Side-chain replacements in a minibinder for dephospho-CoA kinase

The target is dephospho-CoA kinase from Gammaproteobacteria: MLIIGLTGGIGCGKTTVSQLFENANVPVIDADEISRAIVKTGQPALSLLTSAFGGEILSPDGSLNKSYLRELVFNHPNNKEKLENILHPIIYQKMYQQLAKHKSPYGILSIPLLFETNHRKKVDRVLVVDCSEETQRNRVKARDEFDDSMIDSIIKAQCTRPFRLLHADDILNNDNSLDNLEKDVSRLHNTYLKMSADQVQTRQGDKE

The starting minibinder is: SLEEFREELRNNPAFRARVKRILYEGKGDPQWRALYERVSGLIDRGEYDKITDEEYERVVELRLENLLDLLRQ

Predicted starting complex, target first:
């Protein structure tokens, strides 16, 4: 299966693009949904985190105390790395397991921080949902009522648009109408079907 | 930023190869040929500090055009 990593800046429309691929019967696995599911009460990853960081990461009801964990990581880079080294392998294993349930020629992993976490090697190609900074700001303001200072902080926490473009394999621009985006998704879907077919023939013909 | 671009070129051989491919795709176009010749040469010689802000912006512009062309082909 050809694996596409889907990423993009805040407000660029990753959810809209994901839906368009799902409408074409392409499996799309959301890393954020996986991340939330694996740390729920009773999940093995919560036990691993408790062993690594101590019981203080738990609320009185035994669930993960997200506020405490955020503070633990924010002030301590070593704790952030330790947390990521526990969770990332589990997240990706779950995402690949969910993809394997499908017989699709290709699948999509939606990974908002793909570049920032340096996980490009986890996918075969990187698809960037792109839009202008003006579009980002307008959509975030309309959705979340953040002031300009908060929007700036969020954008600064992500990699820059030039960085995403230089590291992308493919792009979908979402500055225009939904009809234009649908046409571009249809073109890219056909390209990925062809790449998947060519990759299978190449792998069967290649010396390993 | 330009300095982030230079730093990535210094530390990431795969990124150097990627940028050279981006530039190579422009070699046949009079608009991009001079950029290809100059910046690819600087990368080959390890002279990353000589890449200008204007040249960096043009590499990004070339990349965007190439990505859109691939999508529409």
């Amino acid at each position: 299966m050809l694996i596409i990593g889907l990423t993009g800046g805040i407000g660029c429309g990753k959810t809209t693009v994901s839906q368009l691929f799902e409408n074409a019967n392409v499996p799309v696995i959301d890393a954020d949904e996986i991340s939330r599911a694996i740390v729920k009460t009773g999940q093995p990853a919560l036990s691993l985190l408790t062993s690594a960081f101590g019981g203080e990461i738990l609320s009185p009801d035994g669930s993960l105390n997200k506020s405490y964990l955020r503070e633990l990581v924010f002030n301590h880079p070593n704790n952030k790395e330790k947390l990521e080294n526990i969770l990332h392998p589990i997240i990706y294993q779950k995402m690949y397991q969910q993809l394997a349930k499908h017989k699709s020629p290709y699948g999509i992993l939606s990974i908002p921080l793909l570049f920032e976490t340096n996980h490009r090697k986890k996918v075969d190609r990187v698809l960037v949902v792109d839009c202008s900074e003006e579009t980002q700001r307008n959509r975030v303001k309309a959705r979340d009522e953040f002031d300009d200072s908060m929007i700036d902080s969020i954008i600064k926490a992500q990699c820059t648009r030039p960085f995403r473009l230089l590291h992308a394999d493919d792009i979908l621009n979402n500055d225009n109408s939904l009809d234009n985006l649908e046409k571009d998704v249809s073109r890219l879907h056909n390209t990925y079907l062809k790449m998947s077919a060519d990759q299978v023939q190449t792998r069967q013909g290649d010396k390993e | 930023s330009l300095e982030e671009f230079r730093e990535e070129l210094r530390n990431n051989p795969a990124f150097r190869a990627r940028v050279k491919r981006i530039l190579y795709e422009g070699k046949g176009d009079p608009q991009w040929r001079a950029l290809y010749e100059r910046v690819s040469g600087l990368i080959d010689r390890g002279e990353y500090d000589k890449i200008t802000d204007e040249e960096y912006e043009r590499v990004v512009e070339l990349r965007l055009e190439n990505l859109l062309d691939l999508l529409r082909q």

Every structure and outcome here is a computed view of the interface, and none comes from a laboratory measurement.

With lysine in place of Glu65, a residue in the binder's fourth helix with no steady target contact, would the binder lose grip? No, its predicted grip tightens. The lysine makes no steady contact either, although binder Leu71 now rests against target Leu188. The contacts do not explain why reversing this charge helps. This variant becomes the current lead.

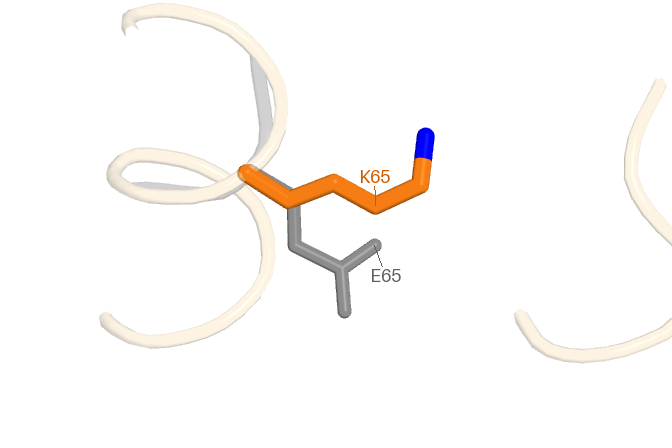
Lysine in place of Glu65, with the old side chain gray and the new orange; target residues, blue in these close-ups, are too distant to appear here. Each close-up shows one of several predicted models, with close polar atoms joined by dashes; only those that persist from model to model count as bonds in the text.

Arg18, in the binder's second helix, lies against target His167, hydrogen-bonds to the backbone of Ala168 and forms a salt bridge with Asp169, but sits near the like charge of target Arg120. Does leucine in its place improve on the current lead? No, predicted binding declines sharply. No reliable bound arrangement emerges. Leucine can make neither polar bond, which probably outweighs any relief from repulsion.

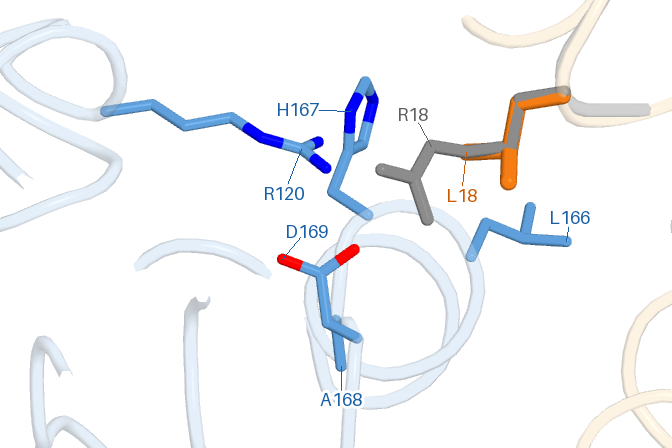
Leucine in place of Arg18, overlaid on the earlier pose, with target Arg120, His167, Ala168 and Asp169.

Near the end of the binder's fourth helix, Leu71 touches target Leu172, Asp184 and Leu188, while Arg72 pairs with target Asp184 close to Arg187. Is it favourable to put isoleucine in place of Leu71 and glutamate in place of Arg72? No, the pair is predicted to be very unfavourable, and the binder cannot be placed with confidence. Glutamate might repel Asp184, but the two replacements cannot be judged separately.

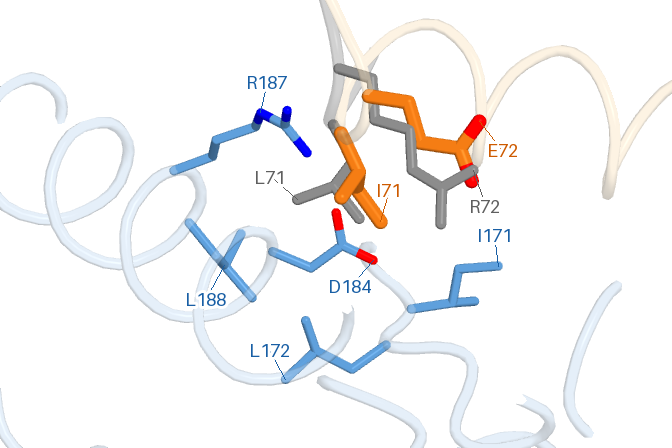
Isoleucine and glutamate in place of Leu71 and Arg72, overlaid on the earlier pose, with target Leu172, Asp184, Arg187 and Leu188.

What happens to affinity with leucine in place of Tyr56, which only grazes target Pro162 and Leu166 from the binder's fourth helix? Predicted affinity falls. Leucine makes no steady contact, and binder Leu67 loses touch with target Asp170. The aromatic ring may support the interface more than its light contacts suggest.

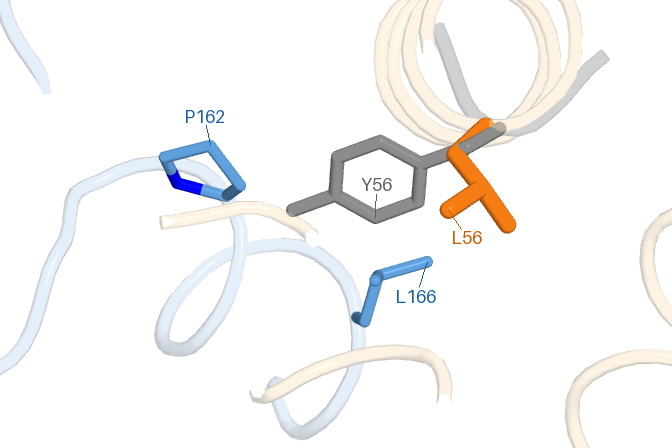
Leucine in place of Tyr56, with target Pro162 and Leu166.

One turn along, binder Val60 nestles against target Pro162 and Leu166. Would tyrosine in its place loosen the grip? Yes, the modelled grip loosens greatly, leaving no dependable picture of the complex. The ring is probably too bulky for a space that suits valine.

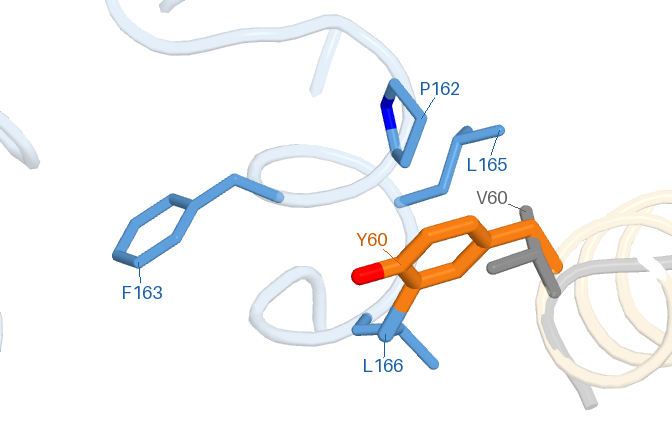
Tyrosine in place of Val60, with target Pro162, Phe163, Leu165 and Leu166.

Does glutamate in place of Val60, facing the same two target residues, improve binding? No, predicted binding is far weaker, and the binder's position becomes uncertain. Burying a charge against proline and leucine is likely to be costly.

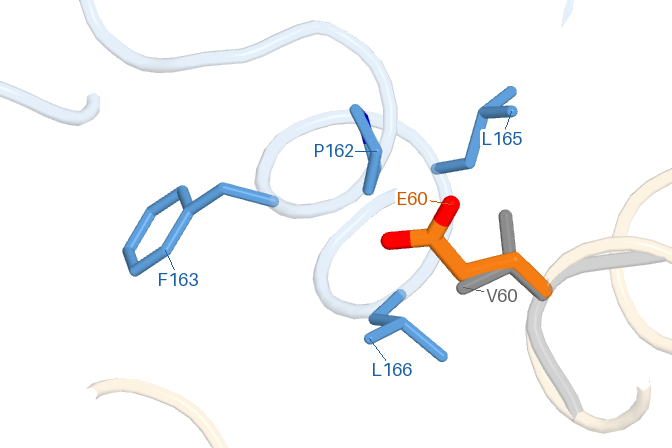
Glutamate in place of Val60, overlaid on the earlier pose, with target Pro162 and Leu166.

Arg63, also in the binder's fourth helix, hydrogen-bonds to the backbone of target Leu165 and Ala168 and leans on Leu165 and Leu166. Is leucine in its place favourable? No, it is computed to be strongly unfavourable, with no convincing complex. Leucine might suit the nonpolar neighbours, but its side chain cannot donate hydrogen bonds, which appear to be what anchors this position.

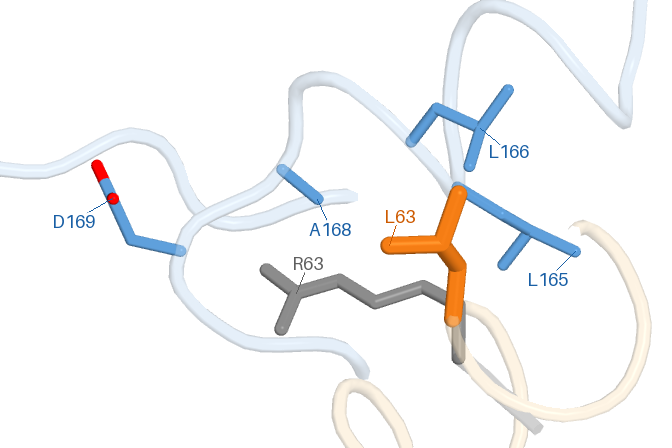
Leucine in place of Arg63, overlaid on the earlier pose, with target Leu165, Leu166 and Ala168.

Binder Arg18 and Arg72 form salt bridges with target Asp169 and Asp184, respectively. How does affinity respond to tyrosine in place of each? Predicted affinity drops steeply, and no trustworthy arrangement remains. Losing both charge pairs is a plausible cause, though each replacement's share is unknown.

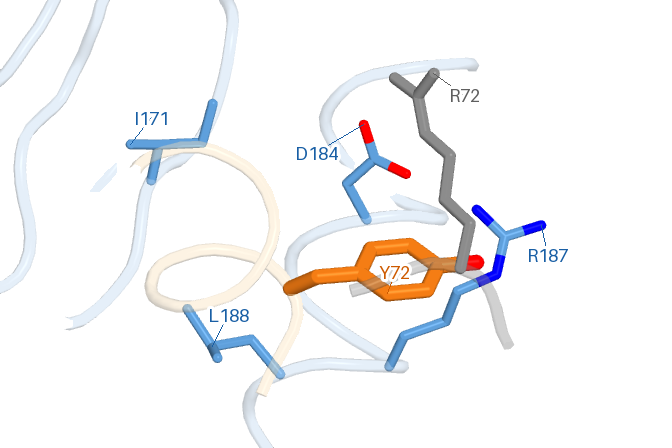
Tyrosine in place of Arg72, overlaid on the earlier pose, with target Ile171, Asp184 and Arg187.

Phe15, in the binder's second helix, presses against target Leu166 and His167. Would serine in its place cost grip? Yes, the predicted grip loosens. Serine has no steady contact, and binder Arg18 loses its bond to the backbone of target Ala168, although binder Glu8 gains a hydrogen bond to target His167. The ring probably both covers target surface and helps position Arg18.

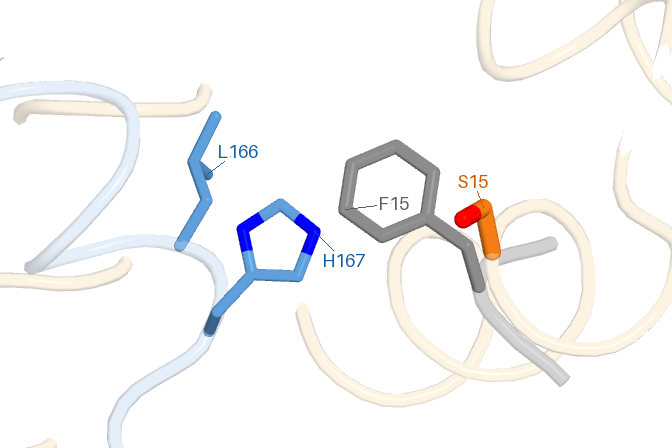
Serine in place of Phe15, with target Leu166 and His167.

Neither Asn12, in a binder loop, nor Val19, in its second helix, steadily touches the target. Do aspartate in place of Asn12 and isoleucine in place of Val19 improve on the current lead? Yes, predicted binding improves. Asp12 has no steady contact, Ile19 just brushes target Leu166, and binder Glu8 gains a hydrogen bond to target His167. Isoleucine may fill a little space, or aspartate may steady the loop, but neither can be credited alone. Both join Lys65 in the current lead.

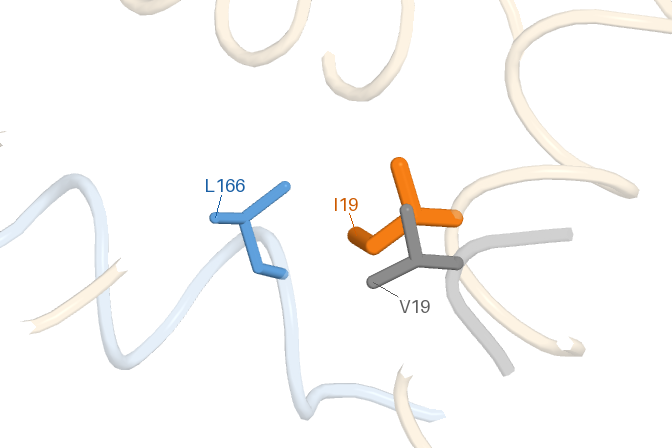
Isoleucine in place of Val19, with target Leu166.

Binder Val60 still meets target Pro162 and Leu166, while binder Arg72 pairs with target Asp184 and now also touches Arg187. Are methionine in place of Val60 and alanine in place of Arg72 favourable together? No, the prediction is much worse, and no bound position is well defined. Crowding by methionine, the missing salt bridge, or both could be responsible.

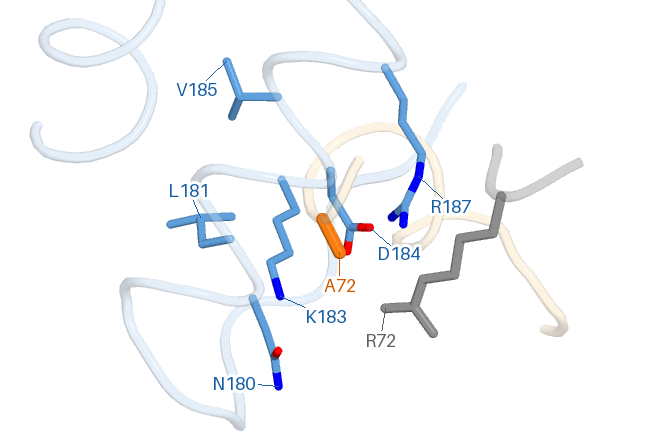
Alanine in place of Arg72, overlaid on the earlier pose, with target Lys183, Asp184 and Arg187.

Leu68, in the binder's fourth helix, lightly touches target Ile171 and Asn173. What happens to affinity with aspartate in its place and lysine in place of Arg72, the partner of target Asp184? Predicted affinity falls a long way. Neither new residue holds a steady contact, and binder Glu8 rests on target His167 without its hydrogen bond. Aspartate may be ill suited beside Ile171, or lysine may be unable to mimic arginine despite sharing its charge.

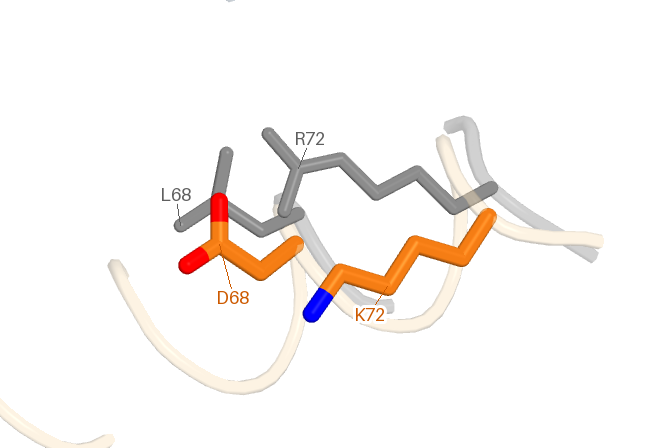
Aspartate and lysine in place of Leu68 and Arg72, with the old binder overlaid on the new pose and no target residue near enough to draw.

Would arginine in place of Tyr56, which skims target Pro162 and Leu166, loosen the grip? Yes, the predicted grip is far looser. Arginine grazes only Pro162, binder Val60 gains contact with target Leu165, and binder Arg18 comes near the like charge of target Arg120. A flexible, charged chain may be a poor substitute for a ring here, though these small shifts hardly explain so large a loss.

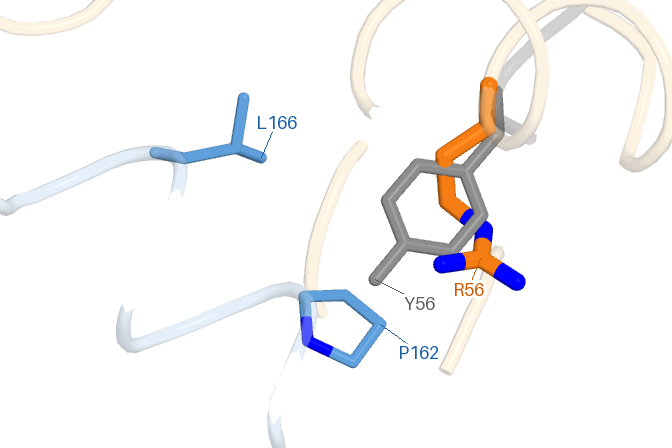
Arginine in place of Tyr56, with target Pro162 and Leu166.

Glu8, in the binder's first helix, hydrogen-bonds to target His167. Does alanine in its place improve binding? No, predicted binding declines. Alanine makes no steady contact, and binder Arg18 again approaches target Arg120. The lost hydrogen bond is the simplest likely explanation.

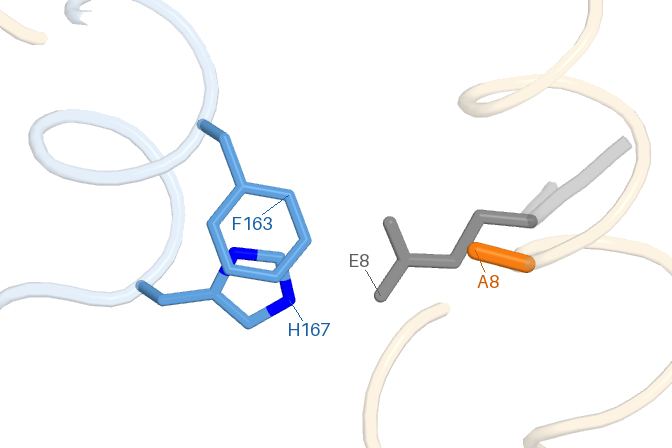
Alanine in place of Glu8, with target Phe163 and His167.

Binder Phe15 and Arg18 both lie against target His167, with the arginine also bonding to target Ala168 and Asp169. Is it favourable to have isoleucine in place of Phe15 and proline in place of Arg18? No, this is predicted to be highly unfavourable, and no credible complex emerges. Proline removes the polar bonds and may disrupt the second helix, while losing the ring could add to the damage.

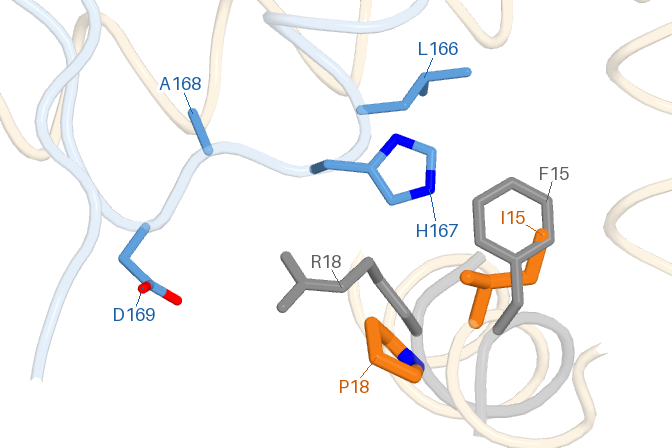
Isoleucine and proline in place of Phe15 and Arg18, overlaid on the earlier pose, with target Leu166, His167, Ala168 and Asp169.

How does affinity change with aspartate in place of Tyr56, at the edge of target Pro162 and Leu166? Predicted affinity plunges, and the binder's placement is unreliable. A short, charged side chain probably covers this nonpolar patch poorly, and aspartate also tends to weaken helices.

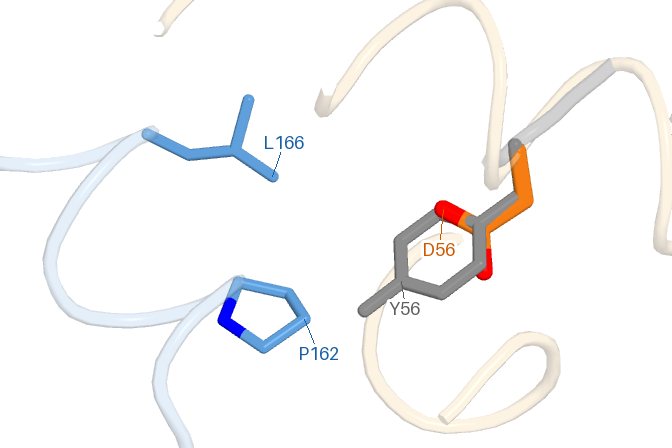
Aspartate in place of Tyr56, overlaid on the earlier pose, with target Pro162 and Leu166.

Would glutamate in place of Tyr56, beside the same target pair, cost grip? Yes, the modelled grip loosens, though less than with aspartate. Glutamate has no steady contact, while binder Val60 picks up target Leu165. Its better fit to a helix may explain the milder loss.

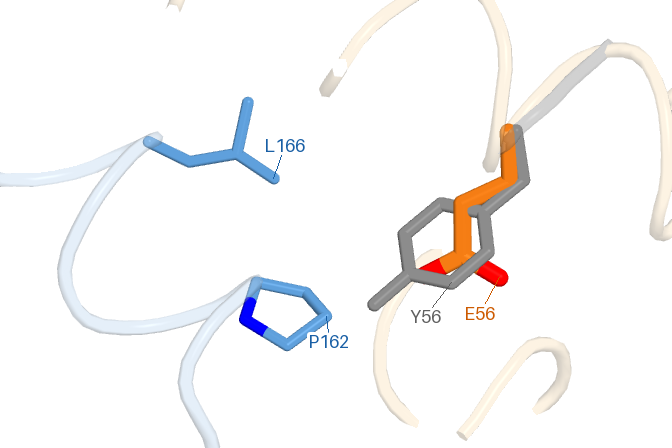
Glutamate in place of Tyr56, with target Pro162 and Leu166.

Binder Leu71 now sits against target Asp184 and Leu188. Does valine in its place improve on the current lead? Yes, predicted binding improves. Valine keeps only the Asp184 contact, but binder Leu67 now settles against target Leu165, and binder Arg72 against its salt-bridge partner Asp184. The smaller side chain may let the helix seat more closely. This replacement is kept.

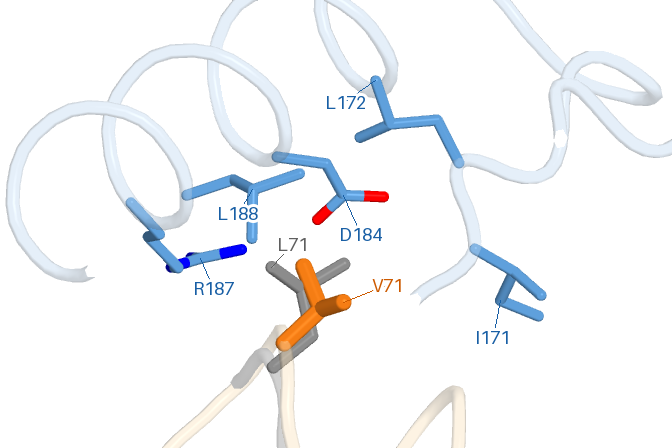
Valine in place of Leu71, with target Ile171, Leu172, Asp184, Arg187 and Leu188.

The best design overall, predicted to bind far better than the start and with a confidently modelled interface, carries Asp12, Ile19, Lys65 and Val71: SLEEFREELRNDPAFRARIKRILYEGKGDPQWRALYERVSGLIDRGEYDKITDEEYERVVELRLKNLLDLVRQ

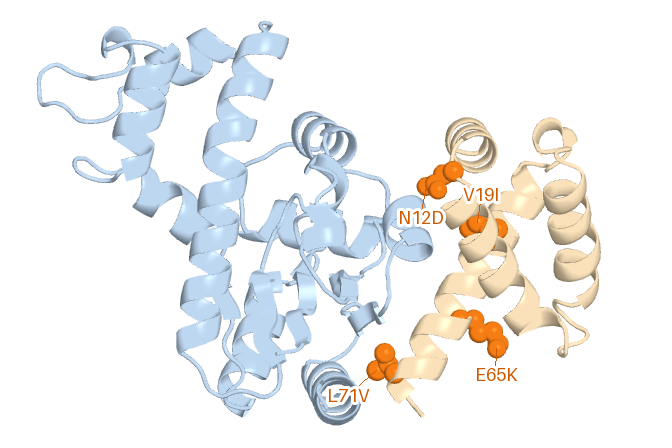
The whole final complex, with the target pale blue, the binder pale orange and side chains that differ from the start as orange spheres.

What, then, does this target want from a binder? The predictions favour a well-fitted nonpolar cover over target Pro162, Leu165 and Leu166. That means a compact valine at binder position 60, phenylalanine at 15, and tyrosine at 56, which outperforms every replacement tried despite its light contacts. Binder Phe5, Leu64 and Leu67 complete the cover, though none is varied here, and binder Leu68 meets target Ile171.

Around this patch, the predictions favour polar anchors on the binder: Arg18 for target Asp169 and the Ala168 backbone, Arg63 for the backbone of target Leu165 and Ala168, and Glu8 for target His167. Arg72 opposite target Asp184 also looks worth keeping, although it is never replaced alone. At the margins, they prefer valine to leucine at 71, lysine to glutamate at 65, and Asp12 with Ile19 as a pair. They argue against bulk or charge at 60, charge at 56, loss of the aromatic rings at 15 and 56, and giving up the anchoring arginines.